# Nanobody swaps against a PPOX class probable F420-dependent enzyme

A tryptophan in a loop marks the site on this target, a PPOX class probable F420-dependent enzyme from Actinomycetes. Several arginines, a lysine and a glutamate share the site with it. All structures and changes in binding described here come from computation, not experiment.

Target sequence: MPKPPVSEPVAELLAKANPATITTLRKDGTPVSVATWYLWQNGQVLVNMDVSRKRLEHMRRDPRVALTVLDSDGWYRHVSLQGRVARLYTDGDLTDIDRLARHYIGKQYPERSRGRVSALIDIDQWFAWGIDD

Starting nanobody: QVQLVESGGGLVQAGGSLRLSCAASGITDAIYATGWYRQAPGKERELVAGITSRGGSTYYADSVKGRFTISRDNAKNTVYLQMNSLKPEDTAVYYCAAILLDDFEPSYWGQGTQVTVSS

Structure prediction before any mutation:
């Protein structure tokens, strides 16, 4: 699988508000995959989650993650990302979830009272299908 | 804030029916779907039925297909679970949950309503 940086056409795909999954590892190494919003920024993936999410515990224990990103216009264009959590931090003013919400639904995130955590994910390897260079 | 209040639980004989209601208040624009979950003593909470807020797509666990029907009244912000042909194994505390947009996981839970099916 190619190493960073991703190609320009892949970066353009990742910049869209696409369906995506993130995979994290349980204590026993079992992979768990869930749907998630994400943001492509500065060669990294940003994800944000409610403080109650099990995958947050997984990330704290083992930073290895994988993402699959499917083009919103057709899933035969897609990207696999292997990476690691470089940073976890509290989204105390809801700035990050609001950036994600504006990206996906065109407005700030409607839920204002729950605690949230952001993860910045460095990409180690990537692969893409259906994307011309 | 989203608040969820369940009602309609009770004691019923096997073969009987109950209708559960889940009334939502607060910010409803963030709700992608509403799910009915149940938890029997000593067991994990399980998803029984779900309905999306837009389009009305439904989900049912295999154990309840054909017997349970989930529906929604958008004007009242209320989701219903019609439970017919009830069996003793349907005995549980039933919870509704609001599933939010960003990762499709339940973020709000009701207090629960007890359903007891006697043989």
């Amino acid at each position: 699988m190619p190493k960073p940086p991703v190609s320009e056409p892949v970066a353009e795909l990742l910049a869209k508000a696409n369906p995506a999954t993130i995979t994290t590892l349980r204590k026993d190494g079992t992979p768990v995959s869930v749907a998630t919003w994400y943001l492509w920024q500065n060669g990294q993936v940003l994800v944000n989650m409610d403080v109650s999410r099990k995958r947050l515990e997984h990330m704290r224990r083992d930073p290895r993650v994988a993402l699959t990103v499917l083009d919103s216009d057709g899933w035969y264009r897609h990207v696999s990302l292997q990476g690691r959590v470089a940073r976890l931090y509290t989204d105390g003013d809801l700035t990050d979830i609001d950036r994600l919400a504006r990206h996906y639904i065109g407005k700030q995130y409607p839920e204002r009272s729950r605690g949230r955590v952001s993860a910045l994910i460095d990409i180690d390897q990537w692969f893409a299908w259906g994307i011309d260079d | 804030q989203v608040q969820l209040v369940e009602s309609g639980g009770g004691l019923v004989q096997a073969g009987g029916s109950l209708r559960l209601s889940c009334a939502a208040s607060g910010i409803t624009d963030a709700i992608y779907a509403t799910g009915w979950y149940r938890q029997a003593p000593g067991k994990e909470r399980e998803l029984v039925a779900g309905i999306t807020s837009r389009g009305g797509s439904t989900y049912y666990a295999d154990s309840v297909k054909g017997r349970f029907t989930i529906s929604r009244d958008n004007a009242k912000n209320t989701v219903y679970l019609q439970m017919n042909s009830l069996k003793p194994e349907d005995t549980a505390v039933y919870y509704c949950a609001a599933i939010l947009l960003d990762d499709f996981e339940p973020s709000y839970w009701g207090q629960g309503t007890q359903v007891t099916v006697s043989s």

Numbering runs sequentially along each chain, without an antibody scheme. The starting nanobody meets the target mainly through CDR3, with a few contacts from CDR1. Each mutant is built on and compared with the incumbent, the best design so far.

## 1. Position 27

The swap is I to K at position 27 in CDR1, where the isoleucine only grazes target P110. Predicted affinity is essentially unchanged, and the incumbent stays. The lysine finds no lasting partner, and the contact it replaces probably contributes little.

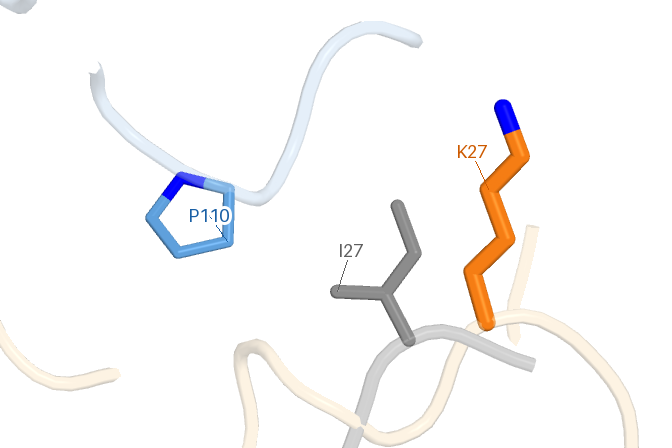
I to K at position 27 beside target P110, with the old side chain gray, the new one orange and target residues blue. Here and below, any dashes link polar atoms that lie close in one sampled model; some don't hold up in repeat predictions, and the text doesn't count them.

## 2. Positions 30 and 103

This mutant combines A to L at position 30 in CDR1 with D to L at position 103 in CDR3. The alanine rests on target P110, while the aspartate forms salt bridges with target R53 and R55. The mutant scores below the incumbent and has no reliable pose. Leucine cannot pair with arginines, a plausible cause, although the two swaps are not separated.

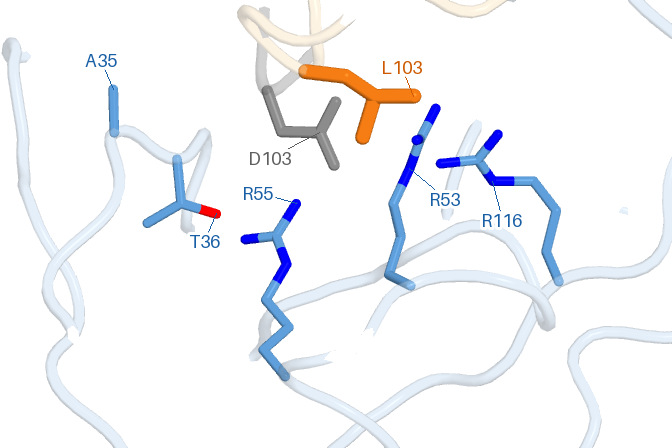
D to L at position 103, with target A35, R53 and R55.

## 3. Positions 100, 102 and 108

CDR3 takes L to I at position 100, D to F at position 102 and Y to D at position 108. The leucine lies against target E111. The aspartate bonds backbone to backbone with target W37, hydrogen-bonds to Y109 and forms a salt bridge with R116. The tyrosine hydrogen-bonds to target E111 and leans on E111 and R114.

Predicted affinity decreases sharply, and the binding geometry becomes uncertain. Phenylalanine cannot replace the aspartate's polar bonds, and a new acid may repel target E111.

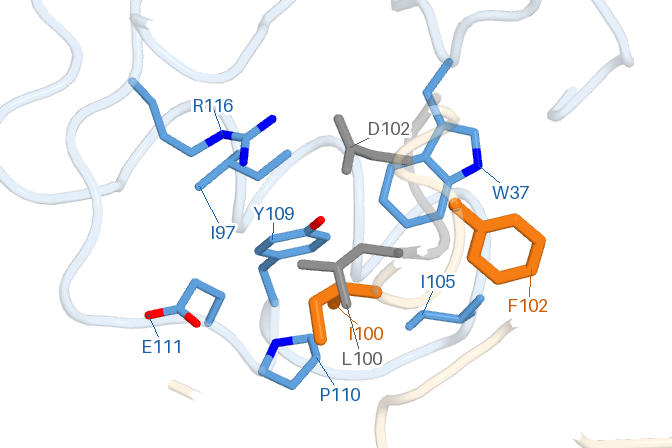
D to F at position 102 and L to I at position 100, with target W37, Y109, E111 and R116.

## 4. Positions 101, 106 and 108

The swaps are L to F at position 101, P to L at position 106 and Y to L at position 108. The original residues respectively touch target W37, bond through the backbone to R53, and engage E111 and R114. Together the swaps are predicted to impair binding.

The nanobody shifts, keeping the contacts with target W37 and R53 and gaining some through its V2 and I27. Its L108 still touches target E111 but cannot hydrogen-bond to it, and its S107 loses a backbone bond to target R114. The added packing apparently fails to make up for these losses.

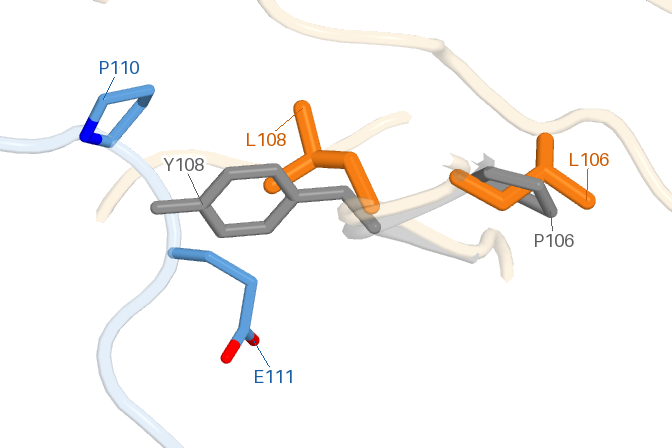
Y to L at position 108 and P to L at position 106 near target P110 and E111, with the old binder laid onto the new pose.

## 5. Positions 101, 102 and 107

Here L to W at position 101 joins D to I at position 102 and S to Y at position 107. The leucine contacts target W37, the aspartate engages W37, Y109 and R116, and the serine bonds to R53 and R114. The mutant scores far below the incumbent, with no dependable placement. The loss of the R116 salt bridge and crowding by two larger aromatics are both possible causes.

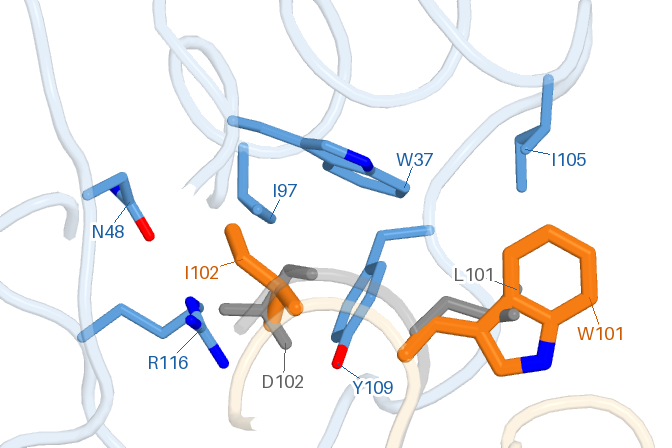
D to I at position 102 and L to W at position 101, with target W37, Y109 and R116.

## 6. Positions 103 and 104

D to V at position 103 replaces the partner of target R53 and R55, and F to N at position 104 replaces a ring lying on target A35. Predicted affinity decreases steeply. No trustworthy pose emerges, perhaps because a nonpolar group now faces the arginines and a polar one faces the alanine.

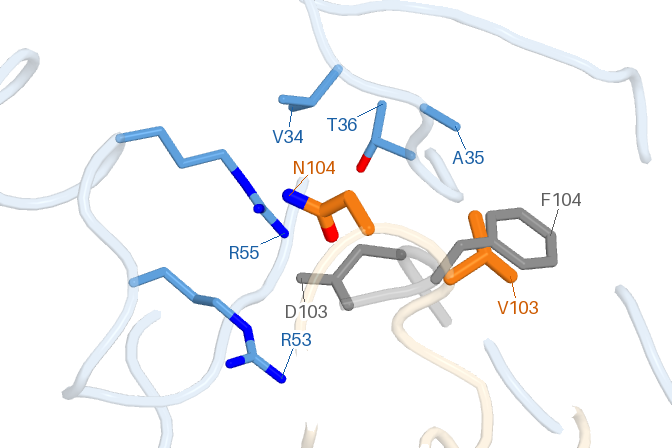
D to V at position 103 and F to N at position 104, with target A35, R53 and R55.

## 7. Positions 103, 107 and 108

This mutant carries D to E at position 103, S to N at position 107 and Y to G at position 108. Between them, the old residues contact target R53, R55, E111 and R114. The combination is predicted to impair binding, and its pose is unresolved. Glutamate keeps the charge but may reach too far, while glycine gives up all of the tyrosine's side-chain contacts.

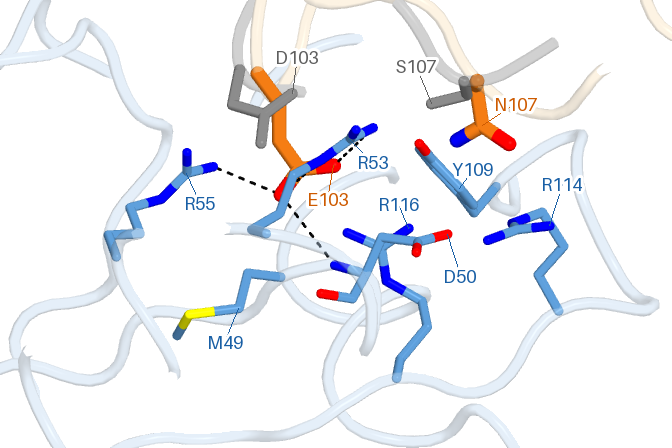
D to E at position 103 and S to N at position 107, with target R53, R55 and R114.

## 8. Position 29

In CDR1, D to Q at position 29 replaces an aspartate paired with target K107. The mutant scores level with the incumbent, which is retained. The glutamine makes no persistent contact, while the binder's L101 picks up target P110. This salt bridge seems dispensable, possibly because water competes for it.

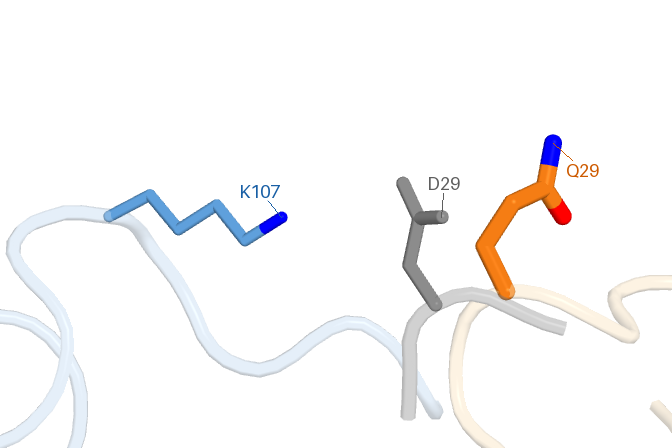
D to Q at position 29, with target K107.

## 9. Position 103

The only swap is D to Y at position 103, the residue bridging target R53 and R55. It is predicted to impair binding severely, and the complex cannot be modelled with confidence. This isolates position 103 as sensitive. The two arginines likely need a compact negative group, which a bulky neutral ring does not supply.

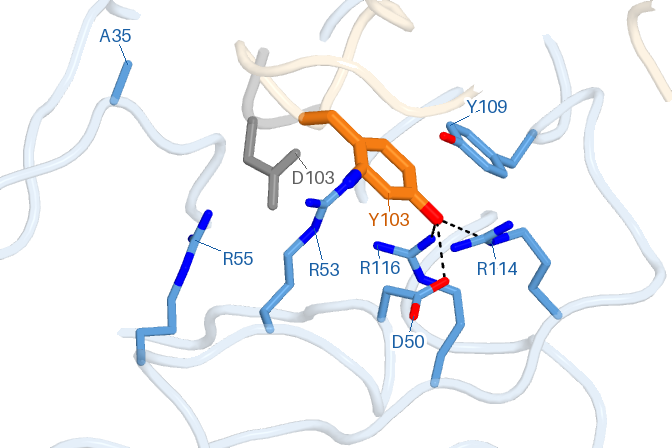
D to Y at position 103, with target D50, R53 and R55.

## 10. Positions 104 and 107

F to L at position 104 accompanies S to G at position 107. The phenylalanine sits on target A35, and the serine hydrogen-bonds to R53 and, through its backbone, to R114. Predicted affinity increases, and this mutant becomes the incumbent.

Leucine keeps the A35 contact, and glycine keeps the R114 bond while giving up the one to R53. A smaller hydrophobe or a more flexible backbone may seat the loop better, but neither swap is tested alone.

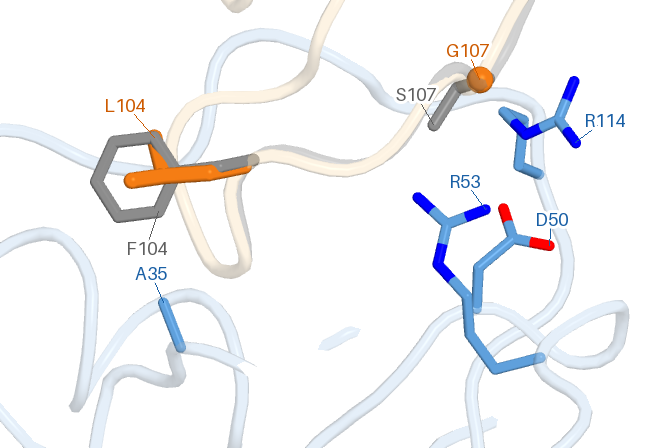
S to G at position 107 and F to L at position 104, with target A35, R53 and R114.

## 11. Positions 102 and 105

The new incumbent receives D to F at position 102 and E to W at position 105. The aspartate engages target W37, Y109 and R116, and the glutamate lies along R53, bonding to it through the backbone. The mutant scores far below the incumbent and lacks a credible pose. As in mutants 3 and 5, losing the acid at position 102 is a likely contributor, though the tryptophan may also interfere.

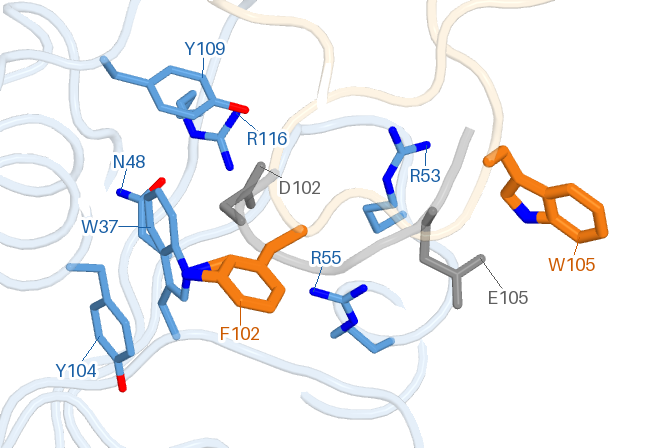
D to F at position 102 and E to W at position 105, with target W37, R53, Y109 and R116.

## 12. Positions 103 and 104

D to E at position 103 is paired with L to Y at position 104. The old residues meet target R53 and R55, and target A35, respectively. A large decrease in predicted affinity follows, and the placement is uncertain. With mutant 7, this suggests that charge alone is insufficient at position 103, although the tyrosine could also fit poorly against A35.

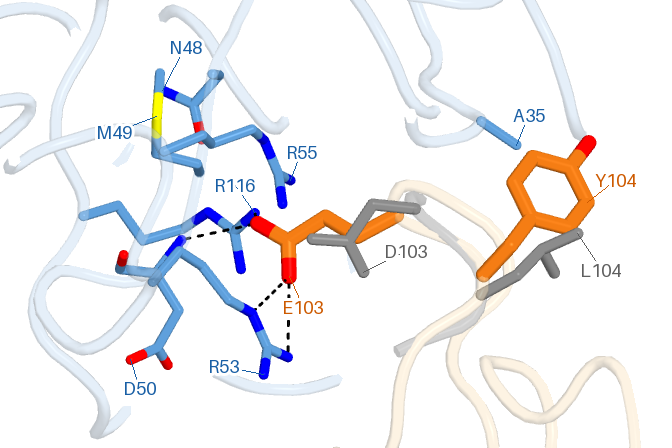
D to E at position 103 and L to Y at position 104, with target A35, R53 and R55.

## 13. Position 30

The swap is A to H at position 30, where the incumbent's alanine touches target Y109, P110 and E111. It is predicted to improve binding and is carried forward.

The histidine rests on target Y109 and P110. The binder's I27 now packs against target P110 and its D29 moves from P110 onto K107, while its E105 loses the backbone bond to target R53. The imidazole ring probably covers the tyrosine and proline better than a methyl group does.

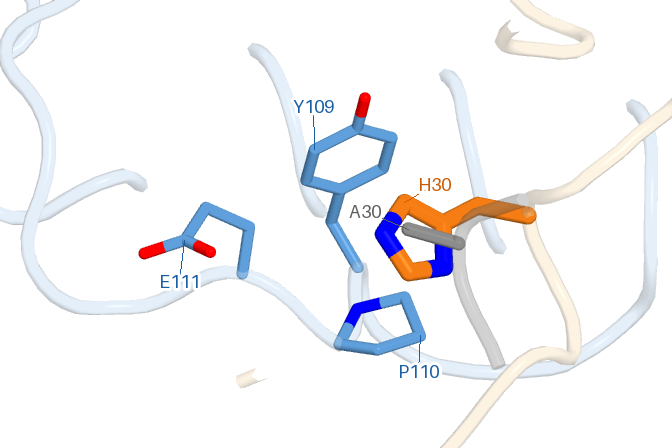
A to H at position 30, with target Y109, P110 and E111.

## 14. Positions 101 and 108

This mutant combines L to W at position 101 with Y to E at position 108. The leucine touches target W37 and bonds to it through the backbone, and the tyrosine engages target E111 and R114. Predicted affinity decreases greatly.

The tryptophan still contacts target W37 but loses the backbone bond, and the glutamate lands close to target E111. Repulsion between the acids, on top of the lost tyrosine contacts, offers a likely explanation.

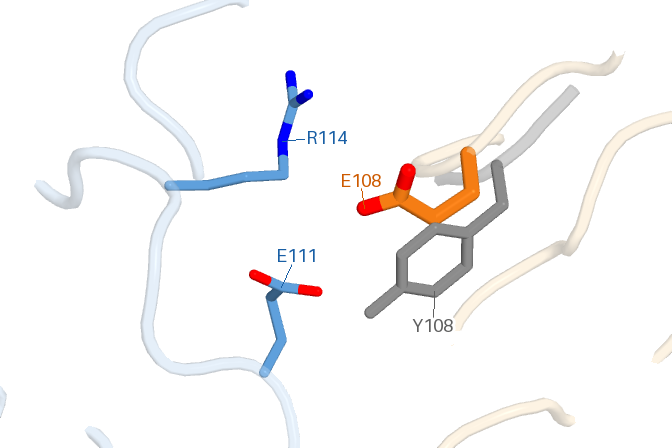
Y to E at position 108, with target E111 and R114.

## 15. Positions 54, 55 and 105

CDR2 takes R to K at position 54 and G to D at position 55, and CDR3 takes E to Q at position 105. Neither CDR2 residue has a steady target contact, while the glutamate lies against target R53. The mutant scores above the incumbent and replaces it.

The new CDR2 residues also lack stable partners, and the glutamine only brushes target V34, R53 and R55. These contacts do not explain the gain.

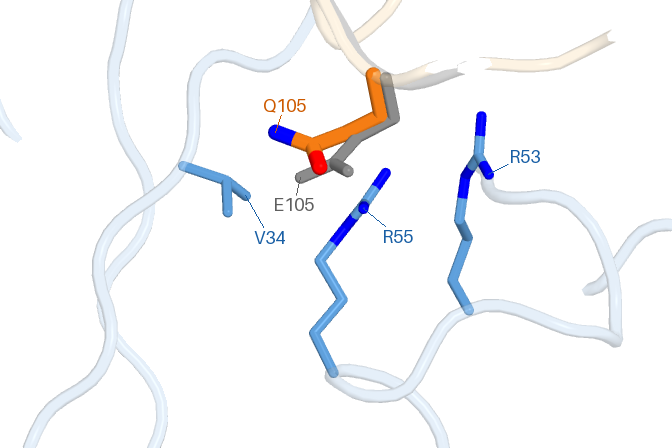
E to Q at position 105, with target V34, R53 and R55.

## The best design

Mutant 15 is the best overall. It scores far above the starting nanobody and has a confidently predicted interface. It carries the binder swaps A30H, R54K, G55D, F104L, E105Q and S107G.

Final sequence: QVQLVESGGGLVQAGGSLRLSCAASGITDHIYATGWYRQAPGKERELVAGITSKDGSTYYADSVKGRFTISRDNAKNTVYLQMNSLKPEDTAVYYCAAILLDDLQPGYWGQGTQVTVSS

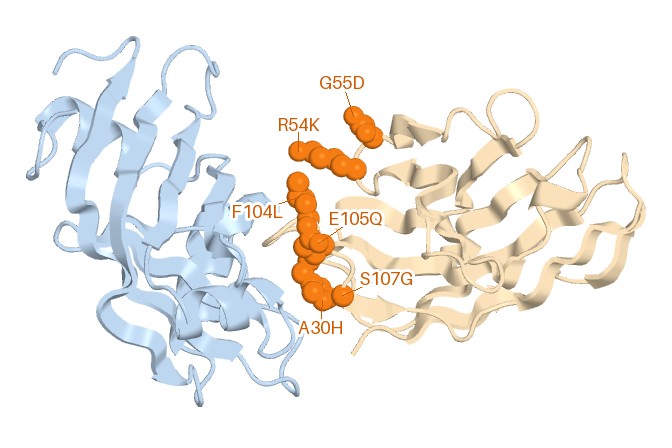
The final complex, with the target pale blue, the binder pale orange and side chains that differ from the start as orange spheres.

## What this target wants

The predictions favor a CDR3 built around two aspartates. The binder's D103 pairs with target R53 and R55, and its D102 engages target W37, Y109 and R116. Every mutant altering either scores lower, though only position 103 is tested alone. Tyrosine is favored at position 108, where it bonds to target E111 and covers R114.

Around this core, the predictions favor leucines at positions 101 and 104, against target W37 and A35, and histidine at position 30, against Y109 and P110. Glycine suffices at position 107, whose backbone bonds to target R114. Positions 27 and 29 each tolerate the one swap tried.

The changes to avoid are replacing either central aspartate, even with glutamate at position 103, and placing an acid at position 108 beside target E111. Larger aromatics at position 101 also look unfavorable, although they appear only alongside other swaps.